# Minibinder edits against a Streptomyces IPT/TIG domain-containing protein

An arginine at the very end of the target chain marks this site, along with a leucine and a lysine on a nearby strand. The target is an IPT/TIG domain-containing protein from Streptomyces, possibly a single domain of it, and the binder is a 90-residue helical minibinder. All structures and outcomes here are computed, and none has been checked by experiment.

Target sequence: MPAGVTGIVDVWVHTPYGWSPTTPAARYAYGPPTVTSISPATGPAGGGNKVTLIGTNLADTTVVTFGPGRNATALACTATSCTVAAPAGASLSKVPVQVVNAAGTSPTSGSTFYAYGR

Starting binder: QHLPGGLYSEKELREALNNPKLSDGELDGILTRQMRAAGAPEKLEALERRLAEAARRYIGASDAEFRRVLREILREMIIDFMEWLRRQNQ

Here is the predicted structure of the unmutated complex.
Amino acid sequence: MPAGVTGIVDVWVHTPYGWSPTTPAARYAYGPPTVTSISPATGPAGGGNKVTLIGTNLADTTVVTFGPGRNATALACTATSCTVAAPAGASLSKVPVQVVNAAGTSPTSGSTFYAYGR
Amino acid sequence: QHLPGGLYSEKELREALNNPKLSDGELDGILTRQMRAAGAPEKLEALERRLAEAARRYIGASDAEFRRVLREILREMIIDFMEWLRRQNQ
Repeated sequence: MPAGVTGIVDVWVHTPYGWSPTTPAARYAYGPPTVTSISPATGPAGGGNKVTLIGTNLADTTVVTFGPGRNATALACTATSCTVAAPAGASLSKVPVQVVNAAGTSPTSGSTFYAYGR
Repeated sequence: QHLPGGLYSEKELREALNNPKLSDGELDGILTRQMRAAGAPEKLEALERRLAEAARRYIGASDAEFRRVLREILREMIIDFMEWLRRQNQ
């Protein structure tokens, strides 16, 4: 082996946002938003109550949805949190909450649902 | 034939229970109005408590399981309310 060459090759990927490491944490620093918790995860059907979303890549959020066609209002977001006013929704329904930025829409999981009460 | 104020007869409550086109929220609204009109505050409180607890407990479950649990609670409460109504008419 020539001098100055080791056997370890770093792996980098080209993304729409440039070159990044292949670790999951680095990808989220340069990509679409994530939501890891919603608090409170329930509220009245009439909406207007404050809901806090925790996640990554939230600072440039353009839309927060509580199921199709229902946009939250009063968005105030940092890189790791958004507070919103929940929109009105159907009584006794469960909806996915999603955050949208220019890079995409947050994925859904068991921790990204909101249940409308009465 | 029709009850005043949009109240449901026992037959109409049974038909609503078995109507697949009514949402859980619509059934809850119908039942709540009937319970309030009948002066059944304990039934109203029990309904609200059971639905709220189930929503919290099953929010992480599948959509189908969430709906099944809430619909089952509504069914049980409608049947209980109809039995309570019969006793009030004695």

At the start, binder Asp24, Asp28, Leu51 and Leu70 surround target Leu92, while Asp28 and Thr32 reach target Arg118. Binder Ile59, Ala61, Asp63 and Phe66 gather around target Lys94. Each variant edits the best binder so far, called the parent, and is compared with it.

1. Asp28→Tyr/Asp63→Ile is expected to hurt binding, and the parent stays. Both edits remove salt bridges, from Asp28 in helix 2 to target Arg118 and from Asp63 in helix 4 to target Lys94. The variant cannot be placed reliably, and either lost charge could be responsible.

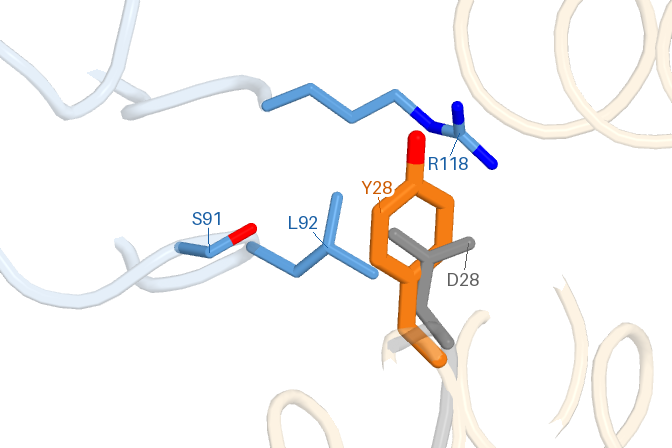
Asp28→Tyr laid onto the parent's pose, with the old side chain gray, the new one orange, and target Ser91, Leu92 and Arg118 blue. Dashes in these pictures mark polar contacts in a single prediction; only those that persist from model to model count as bonds in the text.

2. Asp24→Asn increases predicted affinity greatly and is carried forward. This helix 2 position rests against target Leu92 before and after, while binder Phe66 gains contact with target Ser93. A neutral amide probably costs less than a charged carboxylate to shield from water beside a leucine.

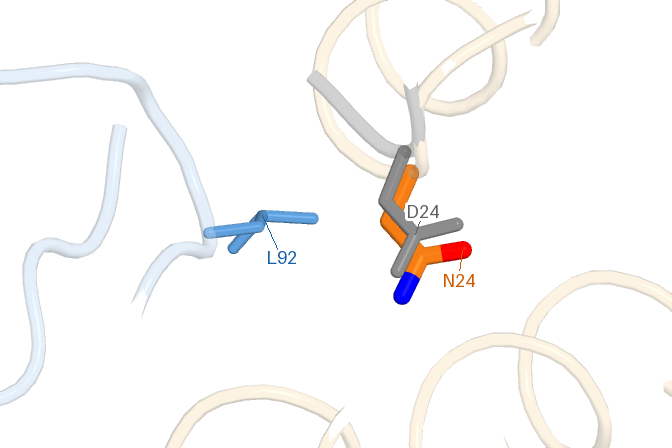
Asp24→Asn beside target Leu92.

3. With Gly25→Met, predicted affinity decreases, so glycine stays. The helix 2 glycine only grazes target Ser91 and Leu92. Methionine settles against Ser91, and binder Leu51 gains contact with target Arg118, but these added contacts do not explain the decline.

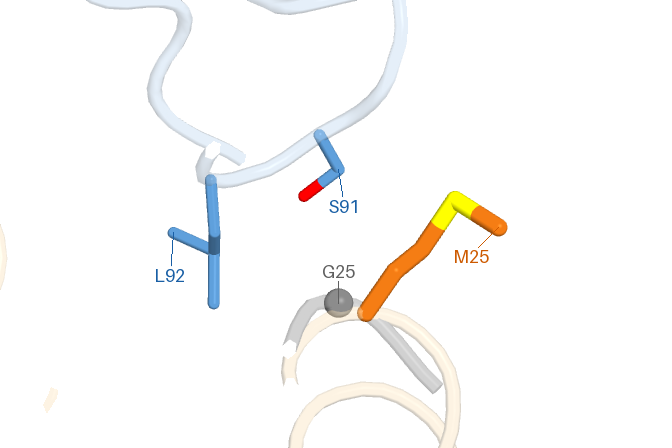
Gly25→Met with target Ser91 and Leu92.

4. Gly60→Met/Ala61→Leu is expected to hurt badly and is dropped. In the parent's loop, Gly60 skims target Lys94 and Gly110, and Ala61 makes a backbone hydrogen bond to Lys94. The variant's placement is uncertain. Larger side chains may distort the loop, though neither edit is tested alone.

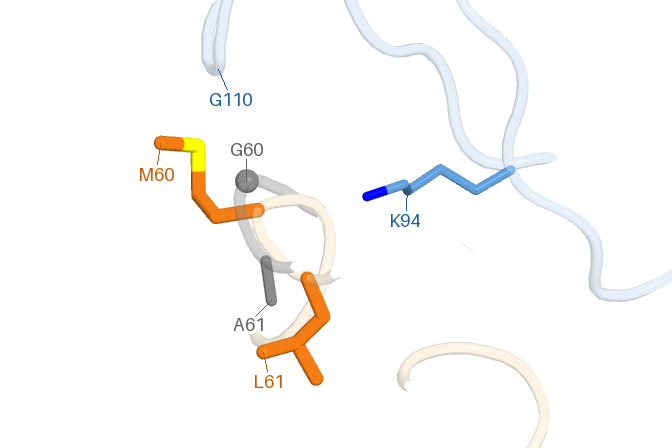
Gly60→Met/Ala61→Leu with target Lys94 and Gly110.

5. Tyr58→Gln/Ala61→Lys sharply decreases predicted affinity, leaving the parent in place. Tyr58 in helix 3 has only marginal contact with target Lys94, the hydrogen-bond partner of binder Ala61. No dependable complex emerges. The new lysine might repel Lys94, or losing the tyrosine might loosen the binder's fold.

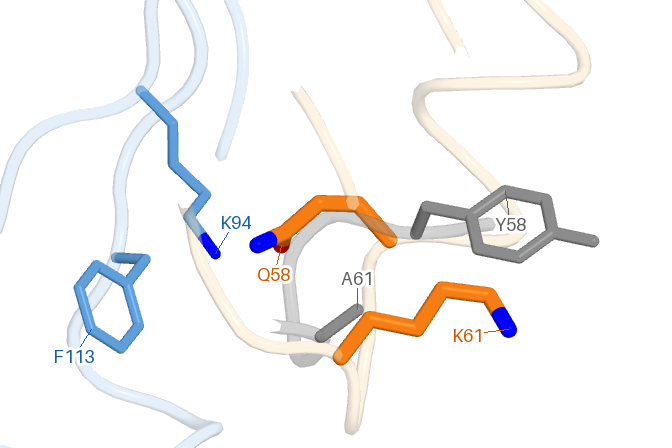
Tyr58→Gln/Ala61→Lys overlaid on the parent's pose, with target Lys94 and Phe113.

6. Tyr58→Asp/Ile59→Phe is expected to hurt severely and is discarded. Loop residue Ile59 fits against target Ala41, Lys94, Phe113, Tyr114 and Ala115, with a backbone hydrogen bond to Lys94. The variant's contacts cannot be assigned with confidence. Phenylalanine may be too bulky here, although the neighbouring edit could also be at fault.

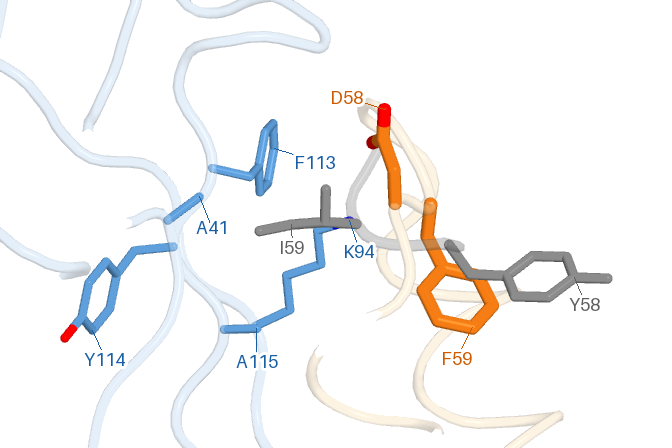
Tyr58→Asp/Ile59→Phe with target Ala41, Lys94, Phe113, Tyr114 and Ala115.

7. Asp28→Pro brings a large decrease in predicted affinity and is not kept. The aspartate touches target Leu92 and pairs with target Arg118, whereas the variant has no well-defined placement. Proline cannot form that salt bridge and may also disrupt helix 2.

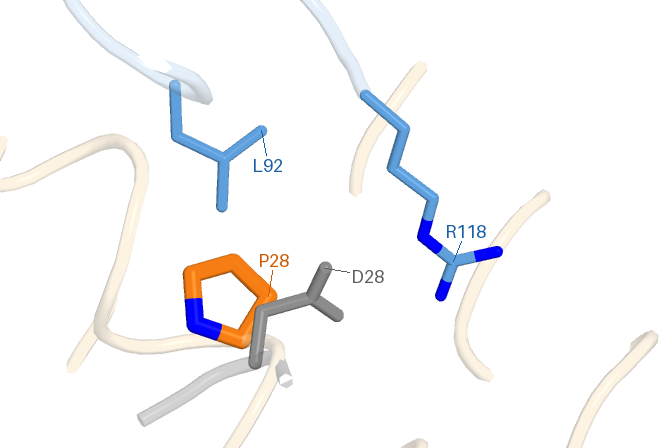
Asp28→Pro laid onto the parent's pose, with target Leu92 and Arg118.

8. Leu44→Gln/Asp63→Trp is expected to hurt greatly, so the parent stands. Leu44 in helix 3 only brushes target Arg118, while Asp63 pairs with target Lys94. No trustworthy arrangement is found for the variant. The lost salt bridge is a plausible cause, but tryptophan's bulk or the polar glutamine may contribute.

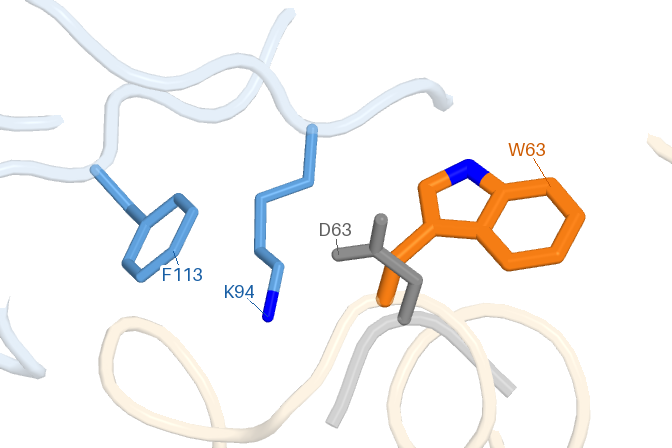
Asp63→Trp overlaid on the parent's pose, with target Lys94 and Phe113.

9. Glu48→Asp/Ile59→Val is expected to help, and this variant becomes the parent. In helix 3, Asp48 keeps the glutamate's salt bridge to target Arg118 but no longer lies against it, while binder Leu51 now does. Val59 retains the backbone hydrogen bond to target Lys94 and the contacts with target Phe113, Tyr114 and Ala115, giving up packing against Ala41 and Lys94. Both edits shorten a side chain while preserving its chemistry, and neither can be credited alone.

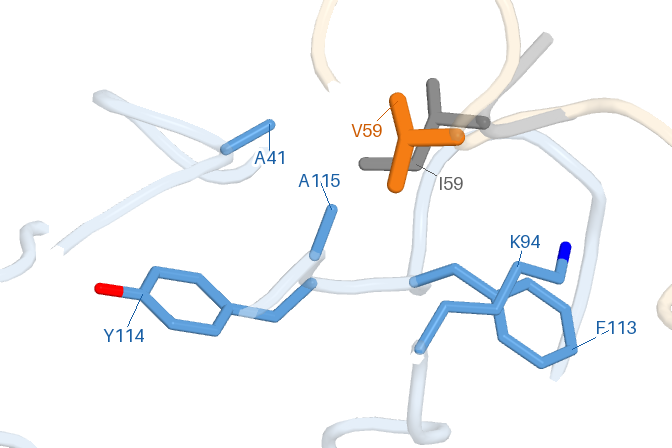
Ile59→Val with target Ala41, Lys94, Phe113, Tyr114 and Ala115.

10. After Asp63→Asn, predicted affinity decreases, and aspartate is retained. The salt bridge to target Lys94 gives way to faint contact with that lysine and target Phe113. Because the two side chains are nearly the same size, the result suggests that the charge itself matters.

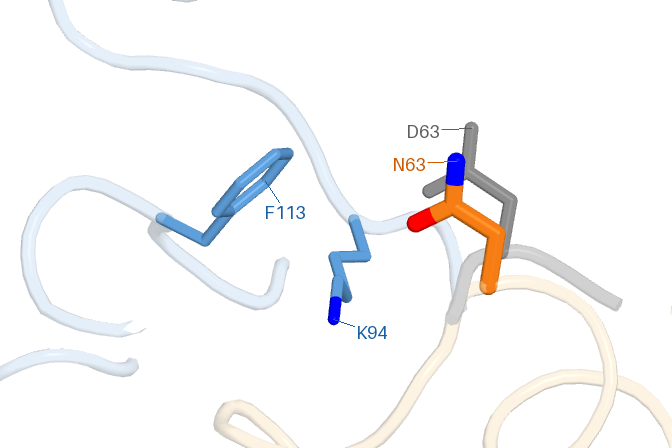
Asp63→Asn with target Lys94 and Phe113.

11. Gly25→His/Ser62→Asp is expected to hurt and is set aside. Unlike glycine, His25 lies against target Ala90 and Ser91 and hydrogen-bonds to Ser91, including its backbone. Loop position 62 remains at the fringe of target Lys94. Binder Asp28, Leu47 and Val59 also gain interactions with target Ser91, Arg118 and Lys94, respectively. As in variant 3, the extra contacts leave the outcome unexplained.

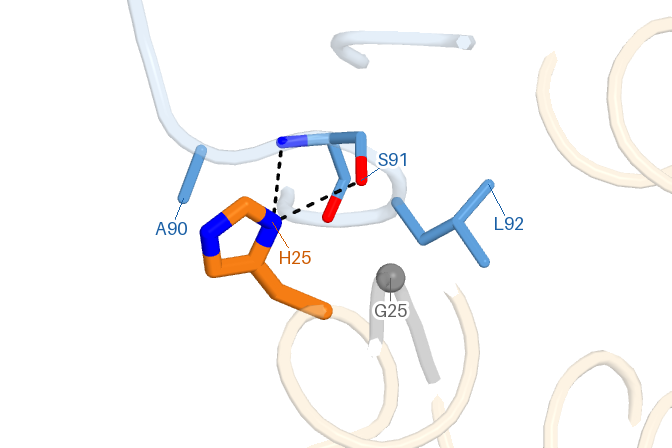
Gly25→His with target Ala90, Ser91 and Leu92.

12. Leu74→Ile leaves predicted affinity about the same, and the parent keeps leucine. Either side chain on helix 4 scarcely reaches target Leu92, so this peripheral position probably tolerates the change in branching.

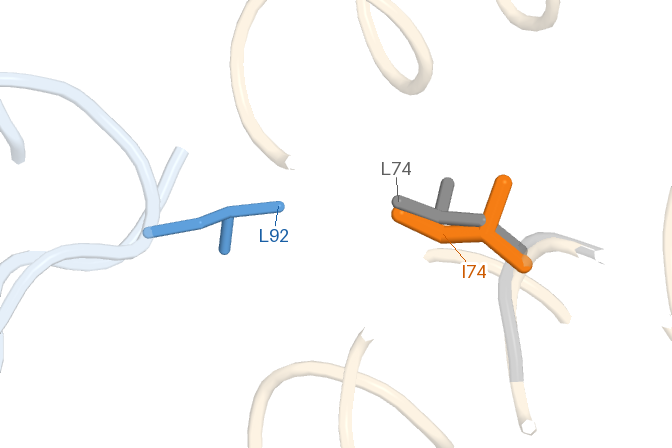
Leu74→Ile with target Leu92.

13. Asn24→His/Asp48→Asn decreases predicted affinity steeply, and neither edit is kept. The edits enlarge the residue beside target Leu92 and neutralize a salt-bridge partner of target Arg118. With the variant's position unresolved, crowding and lost charge are both possible explanations.

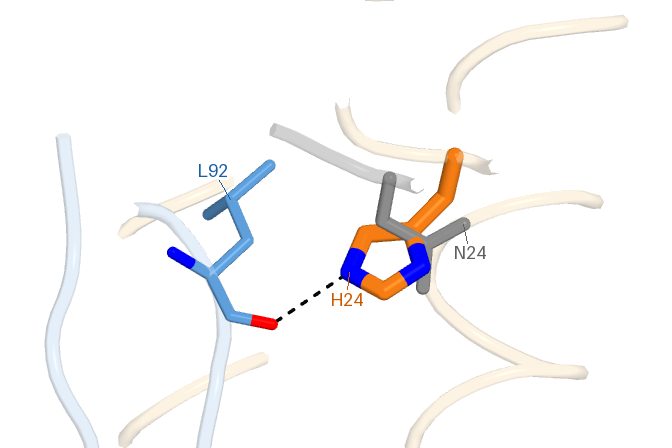
Asn24→His with target Leu92.

14. Asp48→Met is expected to hurt a great deal, so Asp48 remains. Methionine cannot reproduce the salt bridge to target Arg118, and the binder no longer docks convincingly. This single edit points to a need for an acid here.

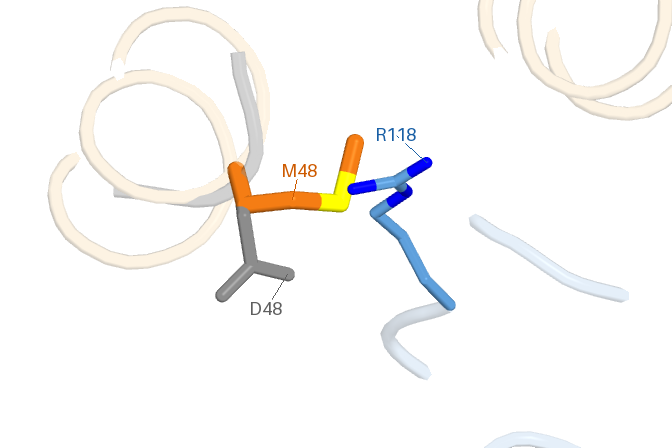
Asp48→Met laid onto the parent's pose, with target Arg118.

15. With Asp28→Ile, predicted affinity decreases sharply, and the parent is unchanged. Asp28 contacts target Leu92 and Arg118 and forms a salt bridge with the latter. Isoleucine might suit the leucine, yet no reliable complex results. Tyrosine, proline and isoleucine all lack the negative charge, which is the simplest shared explanation.

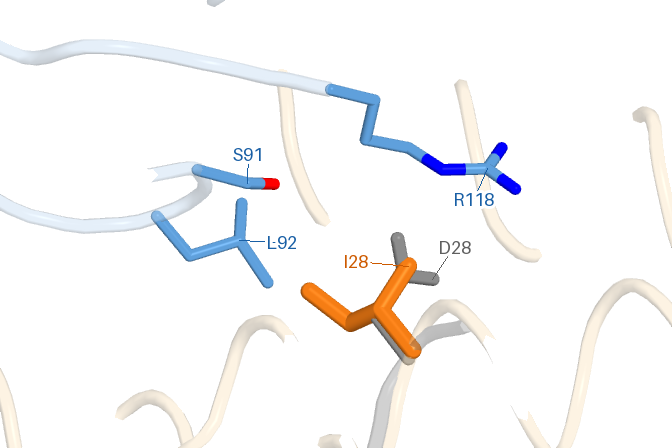
Asp28→Ile overlaid on the parent's pose, with target Ser91, Leu92 and Arg118.

16. Phe66→Trp is expected to hurt severely and is dropped. From helix 4, phenylalanine lies across target Ser93, Lys94 and Ala115. How the variant sits is unclear, but the larger ring system probably does not fit the same space.

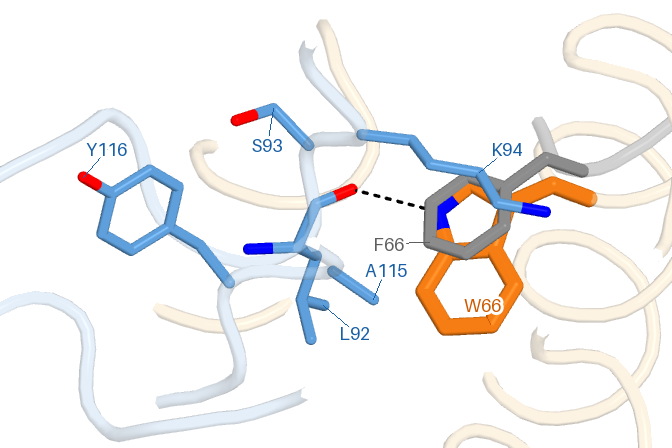
Phe66→Trp with target Leu92, Ser93, Lys94, Ala115 and Tyr116.

17. Thr32→Val brings a large increase in predicted affinity and is kept. On helix 2, threonine's hydrogen bond to target Arg118 is replaced by packing against it, and binder Leu51 loses its contact with that arginine. Valine has a methyl in place of the hydroxyl. With binder Asp28 and Asp48 already meeting the arginine's charge, a nonpolar neighbour may serve it better than another polar one.

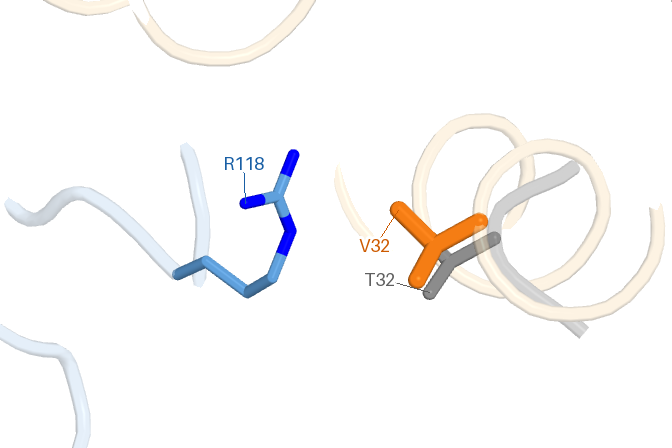
Thr32→Val beside target Arg118.

Variant 17 is the best design overall. It carries Asp24→Asn/Thr32→Val/Glu48→Asp/Ile59→Val, has a confidently modelled interface, and is predicted to bind far better than the start.

Final binder: QHLPGGLYSEKELREALNNPKLSNGELDGILVRQMRAAGAPEKLEALDRRLAEAARRYVGASDAEFRRVLREILREMIIDFMEWLRRQNQ

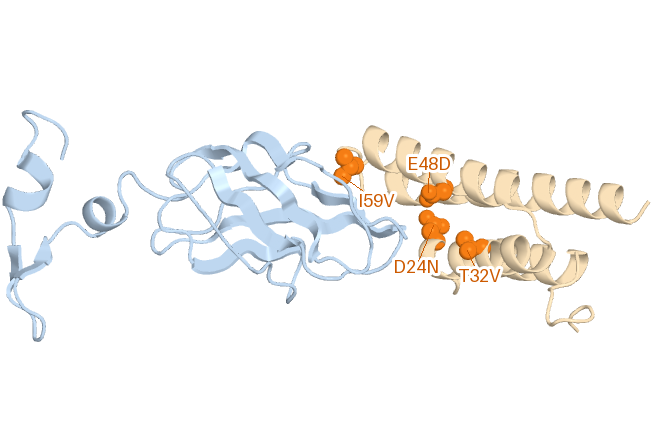
The whole final complex, with the target pale blue, the binder pale orange, and side chains that differ from the start as orange spheres.

For this target, the predictions favor acids facing both basic residues: binder Asp28 and Asp48 at target Arg118, and binder Asp63 at target Lys94. They also favor a small nonpolar valine at binder position 32 against the arginine. Around target Leu92, they prefer neutral Asn24 to aspartate, with binder Leu51 and Leu70 supplying hydrophobic contact. Binder Val59 and Phe66 cover the target's strands, while Val59 and Ala61 hold Lys94 through backbone hydrogen bonds.

The predictions argue against removing any of those three acids, enlarging Phe66 or, less certainly, adding bulk to the binder loop at positions 59 to 61. They also favor leaving binder Gly25 alone, since both variants with a larger residue there add contacts yet are expected to bind less well.